Editing a nanobody against ribosomal protein eS24

The target was the small ribosomal subunit protein eS24 from unclassified Theionarchaea, or possibly one domain of it: MTTQDRNLFKPNLQTERMEIQIIEEKDNPLLERKEIQLRVIQDAGSPKISDLRKKIAAQLSLDENLFVVQRVYAEYGMNESRCVLKIYNTEERLKAVEAVHVLRKNGLVEVSDESS

The starting binder was a nanobody: QVQLVETGGGLVQAGGSLRLSCAASGRTSSILISAWFRQAPGTEREFVALINIVDKPIYADSVKGRFVISRDNDKNMAYLQMNSLKSEDTAIYYCGALYRARDSPAYGPEAYNYWGQGTQVTVSS

Predicted starting complex, target first:
């Protein structure tokens, strides 16, 4: 164990275990979004959507309020999955286009608006 | 596989402006993020600005409102317009290109796959 500050508990340098590869990207001008096919490689199991969102936002410098990610399938035996990343220009457009269940899985569900 | 060359550095008085350019050559079609970092003597390379995969600019707090990053994907050029320069902006400015996401955040230098040689910016008071 090295004596540097970051050494004491170094899970974050040599133990970062999620890699995101961009397979394909295309613009969707009718829905005003960019669509990106991702290959996600991780050491153990499929990542939670919430963890995947944090990594995507950090690694691609994206605003979490402007994208959703959806898992298409998991690649068996390789600890990898295929995901689609949909990036919008505005939060309003994202919420207008995406289904509520997609928004909920991405933690973008607004507080319930039962009154009014 | 990608080469980056910075130009436009030099000596300028405080309050003045400079425009840096970064020319990319090679397999540039896969560049996802273009960024500018800077390094003053005795310090680590620090984030200045980036343009992300949807062409949205992101700035360090220290330069926000004074610097403008842009890029021209047709010409494989990235630019940094630096206005209202201060002596604290004196540094070697590096352009970086990220073309494969790594397990590092984009505001950190370890995220970037290629770097230019740097261009000196000196701001005199």
């Amino acid at each position: 164990m090295t004596t540097q500050d970051r050494n004491l508990f170094k899970p974050n340098l040599q133990t970062e275990r999620m890699e995101i590869q961009i397979i394909e990207e295309k613009d969707n001008p009718l829905l005003e979004r960019k669509e990106i096919q991702l290959r996600v490689i991780q050491d153990a199991g499929s990542p939670k959507i919430s963890d995947l969102r944090k990594k995507i936002a950090a690694q691609l410098s994206l605003d979490e309020n402007l994208f959703v990610v959806q898992r298409v399938y998991a690649e068996y035996g390789m600890n990898e999955s295929r995901c689609v990343l949909k990036i919008y220009n505005t939060e309003e457009r994202l919420k207008a286009v995406e289904a509520v269940h997609v928004l909920r899985k991405n933690g973008l569900v607004e507080v319930s608006d039962e009154s009014s | 596989q990608v080469q980056l060359v910075e130009t436009g550095g030099g000596l300028v008085q405080a309050g003045g402006s400079l425009r840096l350019s970064c020319a990319a050559s090679g397999r540039t079609s896969s560049i996802l993020i273009s960024a500018w970092f800077r390094q003053a003597p005795g310090t680590e390379r620090e984030f200045v600005a980036l343009i992300n995969i949807v062409d949205k600019p992101i700035y360090a707090d220290s330069v926000k409102g004074r610097f403008v990053i842009s890029r021209d994907n047709d010409k494989n050029m990235a630019y940094l317009q630096m206005n209202s320069l201060k002596s604290e902006d004196t540094a070697i400015y590096y352009c970086g290109a990220l073309y494969r996401a790594r397990d590092s955040p984009a505001y950190g230098p370890e995220a970037y796959n290629y770097w230019g040689q740097g261009t000196q910016v000196t701001v005199s008071s």

The site took in a helical stretch of the target (K55, A58, Q59 and L60), the following loop (S61 to D63), the loop residues E16 and R17, and strand residues M18, I20, I22, E25, K34, I36, L66 and I87. The nanobody met it with all three variable loops, CDR1, CDR2 and CDR3. Numbering runs sequentially along each chain and follows no antibody scheme. All structures and outcomes here are predictions, with no affinity measurements behind them. Each design was made from the running best, initially the starting nanobody, and compared with it.

The first design changed P to W at position 105 and A to H at position 106, both in CDR3, and was a much poorer predicted binder. The binder's P105 had rested against target A58, while A106 formed a hydrogen bond with that residue, backbone to backbone. The variant could not be placed reliably on the target, so its contacts were unknown. Main chains must come close to bond, and large rings may have prevented that approach.

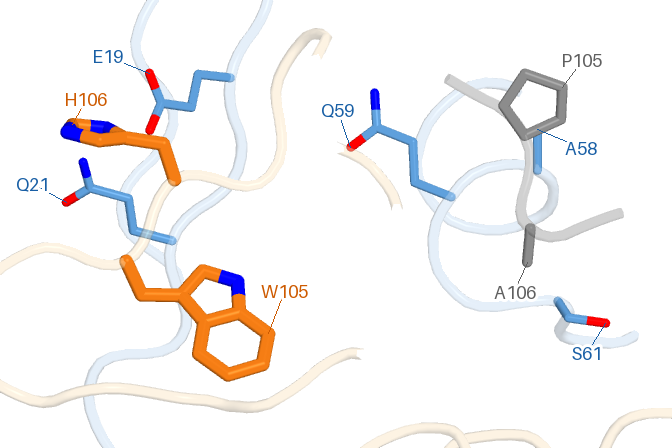
The edits P to W at 105 and A to H at 106, laid onto the earlier pose near target A58, Q59 and S61, with old side chains gray, new ones orange and target residues blue. Here and below, any dashes link polar atoms that lie close in one sampled model; the description keeps to bonds found in a majority of the models.

Next came R to W at position 102 with P to F at position 105, and the modelled interaction got far weaker. In the starting CDR3, the backbone of R102 had hydrogen-bonded to target Q59, and P105 lay against target A58. No dependable pose emerged. Replacing proline frees the backbone, and aromatic rings need room, so the loop may have changed shape, though neither edit could be blamed individually.

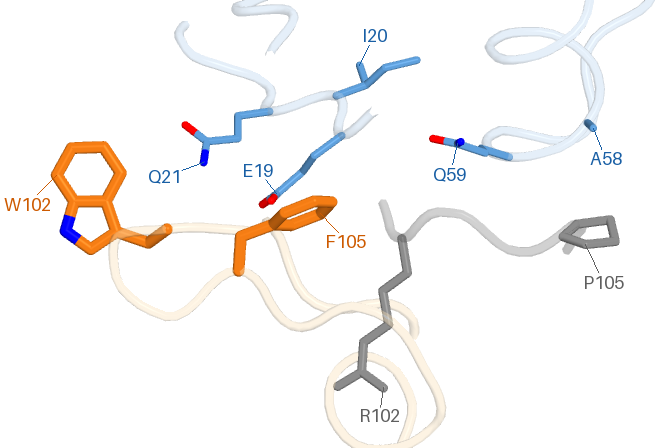
R to W at 102 and P to F at 105, laid onto the earlier pose near target E19, A58 and Q59.

Changing N to T at position 52 in CDR2 and A to F at position 101 in CDR3 was predicted to weaken binding. The binder's N52 had hydrogen-bonded to the backbone of target S61, and A101 only grazed target E19, I20, Q59 and L60. The variant's placement was uncertain. Threonine may have been too short to keep the bond, or phenylalanine too large for the space around alanine.

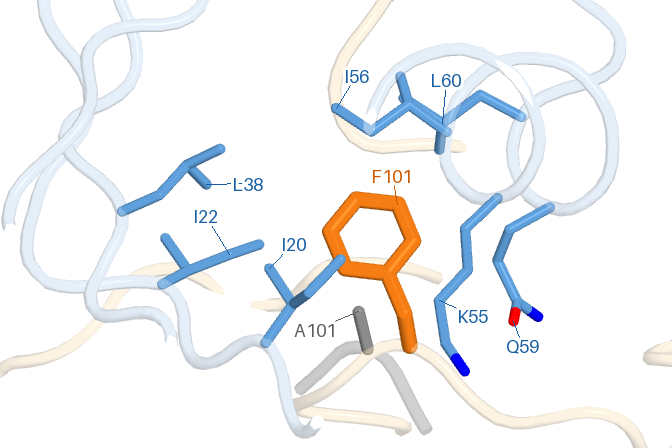
A to F at 101, shown with target I20, I22, Q59 and L60.

A CDR2 pair, L to F at position 50 and N to V at position 52, was predicted to be very damaging. Both original residues had engaged target S61, leucine by packing and asparagine by bonding to its backbone. The model could not settle on a pose. Valine's side chain cannot form hydrogen bonds, which offered one explanation, but the extra bulk of phenylalanine could also have mattered.

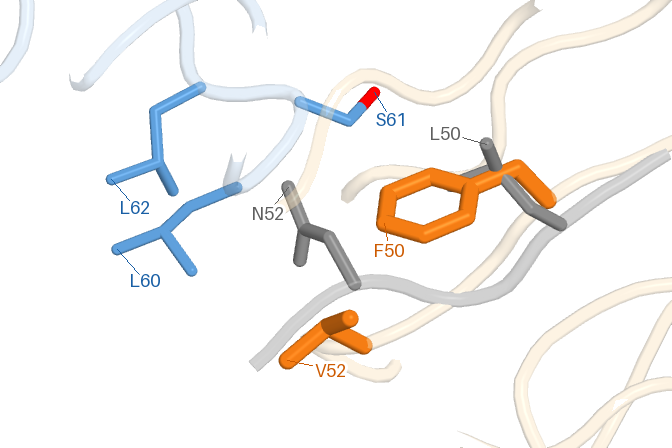
L to F at 50 and N to V at 52, laid onto the earlier pose beside target L60, S61 and L62.

The single edit I to L at position 53 gave a poorer predicted binder. This CDR2 isoleucine had sat against target I36, and with leucine the binding arrangement became uncertain. The two side chains are equally large and similarly hydrophobic, but isoleucine branches nearer the backbone. The result therefore suggested that shape mattered at this nonpolar patch.

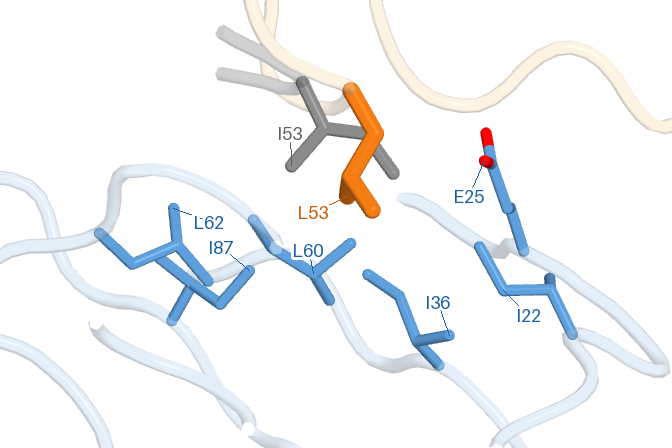
I to L at 53, among target I22, I36, L60, L62 and I87.

With D to E at position 103 and A to T at position 106, the modelled interaction weakened sharply. The binder's D103 had formed a salt bridge with target K55 and a hydrogen bond with target Q59, and A106 had made the main-chain bond to target A58. No trustworthy pose remained. Glutamate keeps the charge but carries it farther out, while threonine adds a branch beside the backbone. Either might have disturbed these CDR3 bonds.

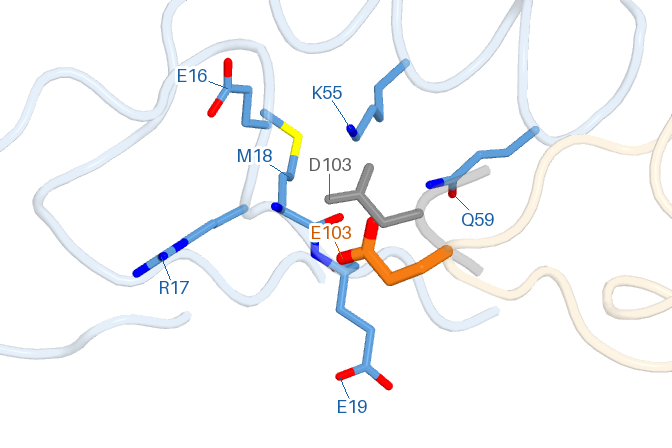
D to E at 103, shown with target M18, K55 and Q59.

On its own, S to T at position 104 was predicted to weaken binding. This CDR3 serine had only brushed target A58 and Q59, and the variant lacked a reliable pose. Such light contact did not explain the loss; an effect on the loop's own shape was one possibility.

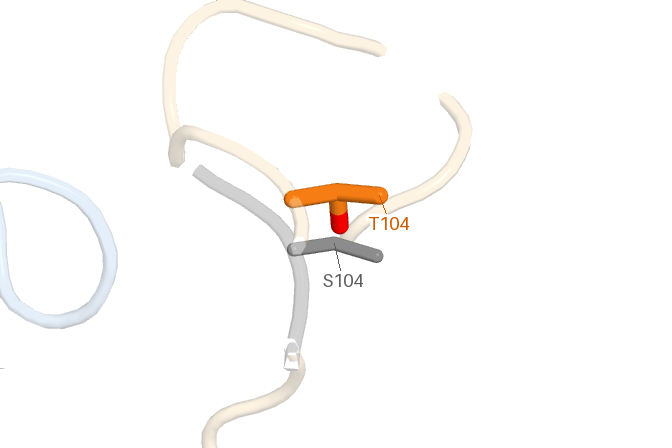
S to T at 104, with no target residue close enough to be drawn.

Combining I to V at position 33 with D to E at position 103 produced a far poorer predicted binder. In CDR1, I33 had leaned on target L60, while D103 in CDR3 had engaged target K55 and Q59. The complex could not be modelled with confidence. The shorter valine might have left a gap against L60. Glutamate at 103 had now appeared in two large losses, which cast suspicion on it, though it was never tested alone.

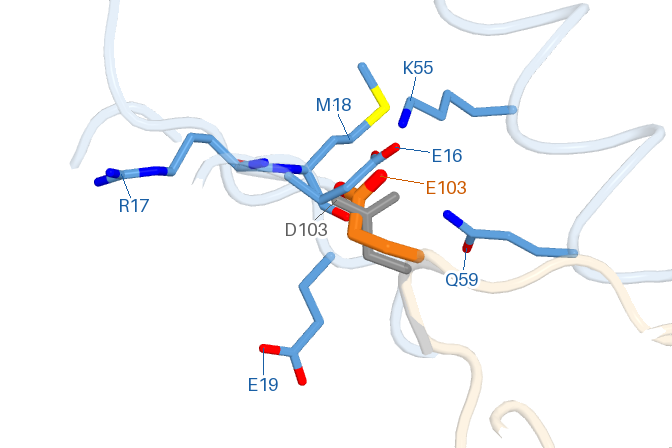
D to E at 103, laid onto the earlier pose near target M18, K55 and Q59.

The next design changed K to R at position 56 in CDR2 and R to E at position 100 in CDR3, and the modelled interaction got stronger. At 56, arginine skimmed target L66 just as lysine had. The binder's R100 had been in marginal contact with target E19, whereas E100 made no lasting contact. The contacts did not account for the gain, and neither edit could take sole credit. Both were carried into the new running best.

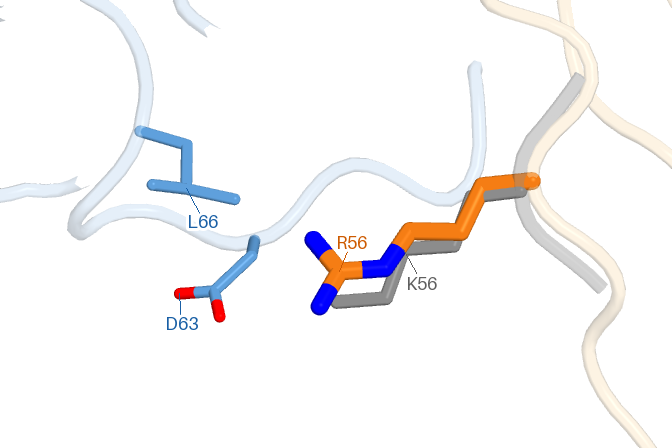
K to R at 56, near target D63 and L66.

E to K at position 100 was then predicted to be damaging, so the glutamate stayed. Neither side chain touched the target consistently. Together with the preceding design, this suggested that an acid suited the position better than a base, perhaps through longer-range electrostatics or the conformation of CDR3.

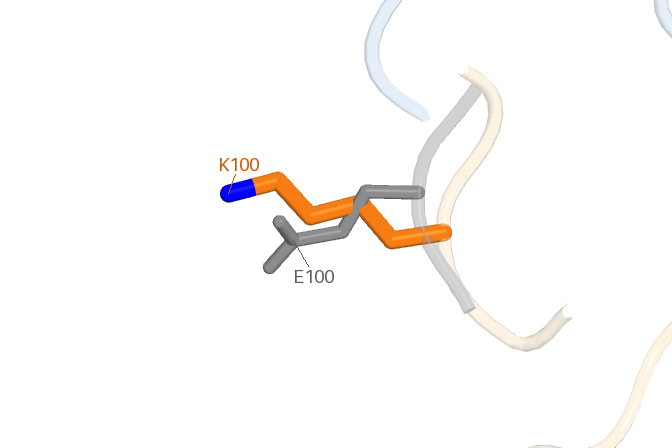
E to K at 100, with no target residue near enough to appear.

Changing I to K at position 58 made a better predicted binder. This CDR2 isoleucine had hardly reached target S61, but lysine formed a salt bridge with target D63. The binder's R56 also gained a salt bridge to D63 and packed against target L66. A long, positive side chain apparently suited this acidic spot and may have helped to seat its neighbour. The design became the running best.

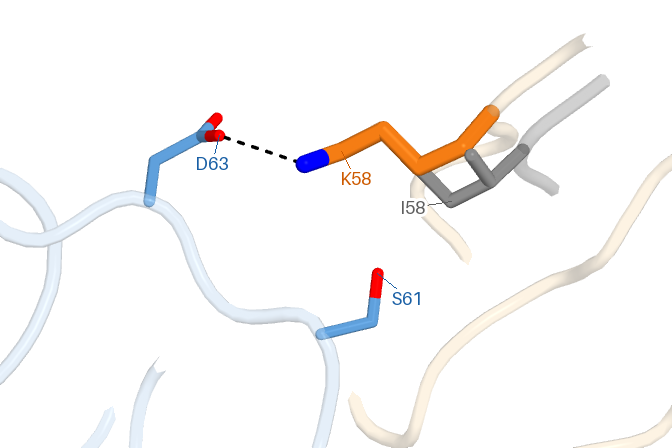
I to K at 58, beside target S61 and D63.

P to G at position 105 together with A to N at position 106 was predicted to weaken binding greatly. In the running best, P105 touched target A58 only lightly, while A106 still bonded to its backbone. The variant had no well-defined placement. Glycine may have made CDR3 too flexible, or asparagine may have crowded the close approach to the target helix.

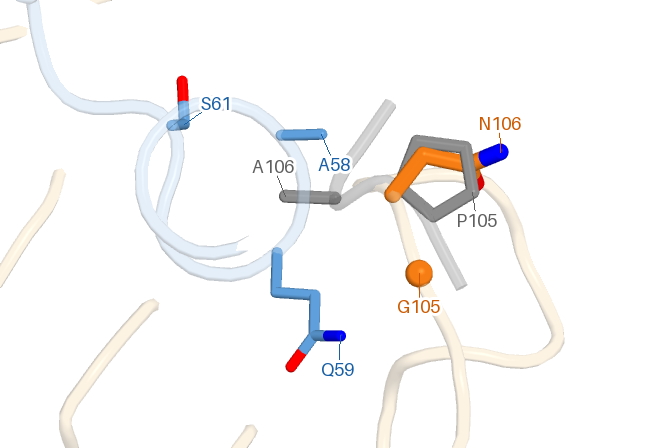
P to G at 105 and A to N at 106, laid onto the earlier pose near target A58, Q59 and S61.

S to R at position 30, combined with R to K at position 56, was predicted to be advantageous. In CDR1, serine had scarcely met target E25, whereas arginine formed a salt bridge with it, despite lying near the like charge of target K34. The binder's K56 kept the bridge to target D63 but gave up arginine's packing on target L66 and its hydrogen bond to the backbone of target N89. In CDR3, D103 gained a hydrogen bond to the backbone of target M18, and R102 lost its backbone bond to target Q59. The new bridge was a plausible source of the gain, but was not isolated. Both edits passed into the running best.

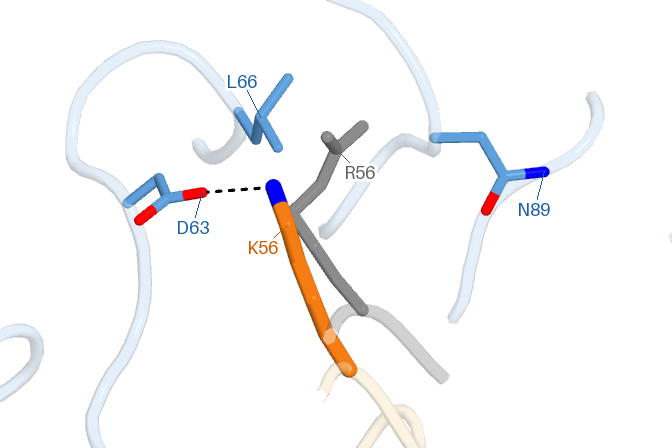
R to K at 56, shown with target D63, L66 and N89.

With A to P at position 106 alone, the modelled interaction became much weaker. The main-chain hydrogen bond to target A58 disappeared, leaving proline in glancing contact with target A58, Q59 and S61. Proline has no amide hydrogen and restricts the backbone, either of which could explain the missing bond. Elsewhere, the binder's I53 gained packing on target I22, A101 settled against target Q59, and R102 recovered its bond to Q59. These additions evidently did not compensate.

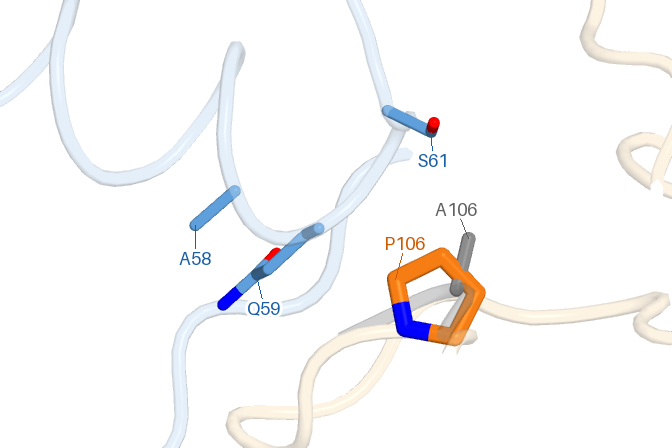
A to P at 106, beside target A58, Q59 and S61.

Changing R to D at position 30 and E to K at position 100 was predicted to be highly damaging. The binder's D30 made no steady contact, so the salt bridge to target E25 was gone, and D103 lost its bond to target M18. Position 100 still had no consistent partner. Lysine there had already been unfavourable alone, and the larger loss here suggested that an acid at 30, near target E25, added to the harm.

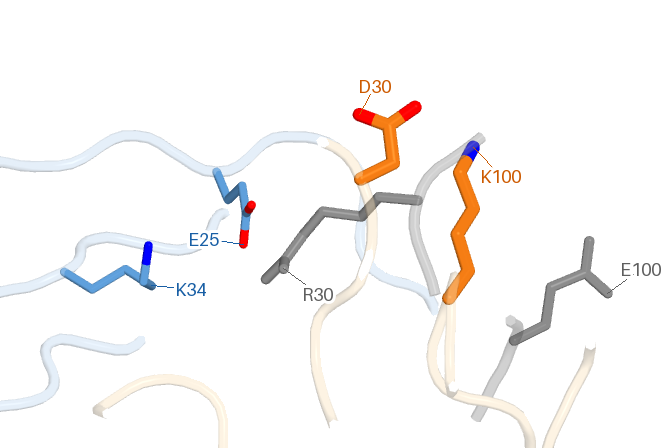
R to D at 30 and E to K at 100, with target E25 and K34.

The best design overall was the one that introduced arginine at 30 and restored lysine at 56: QVQLVETGGGLVQAGGSLRLSCAASGRTSRILISAWFRQAPGTEREFVALINIVDKPKYADSVKGRFVISRDNDKNMAYLQMNSLKSEDTAIYYCGALYEARDSPAYGPEAYNYWGQGTQVTVSS

It differed from the start by S to R at position 30, I to K at position 58 and R to E at position 100. It was a far better predicted binder, with a confidently modelled interface.

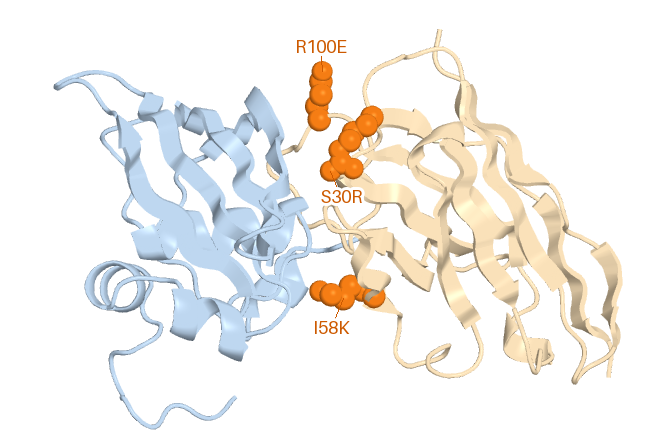
The whole final complex, with the target pale blue, the binder pale orange and the side chains that differ from the start as orange spheres.

Against this target, the predictions favor a closely fitted nonpolar centre with complementary charges around it. Binder L32, I33, I53 and V54 covered target I22, L60, I36 and I87, while binder L50, N52 and K58 held target S61, the latter two by hydrogen bonds to its backbone. Long positive side chains are favored at binder position 30, facing target E25, and at 56 and 58, facing target D63. In CDR3, the predictions favor aspartate at 103 for target K55, Q59 and M18, alanine at 106 for the close approach to target A58, and glutamate at 100, although it had no steady contact.

The clearest edits to avoid, each tested alone, were leucine at 53, lysine at 100, threonine at 104 and proline at 106. Added aromatic bulk, an acid at 30, and replacements of N52, D103 or P105 also fared poorly in the predictions, but only in pairs, so their individual costs remained uncertain.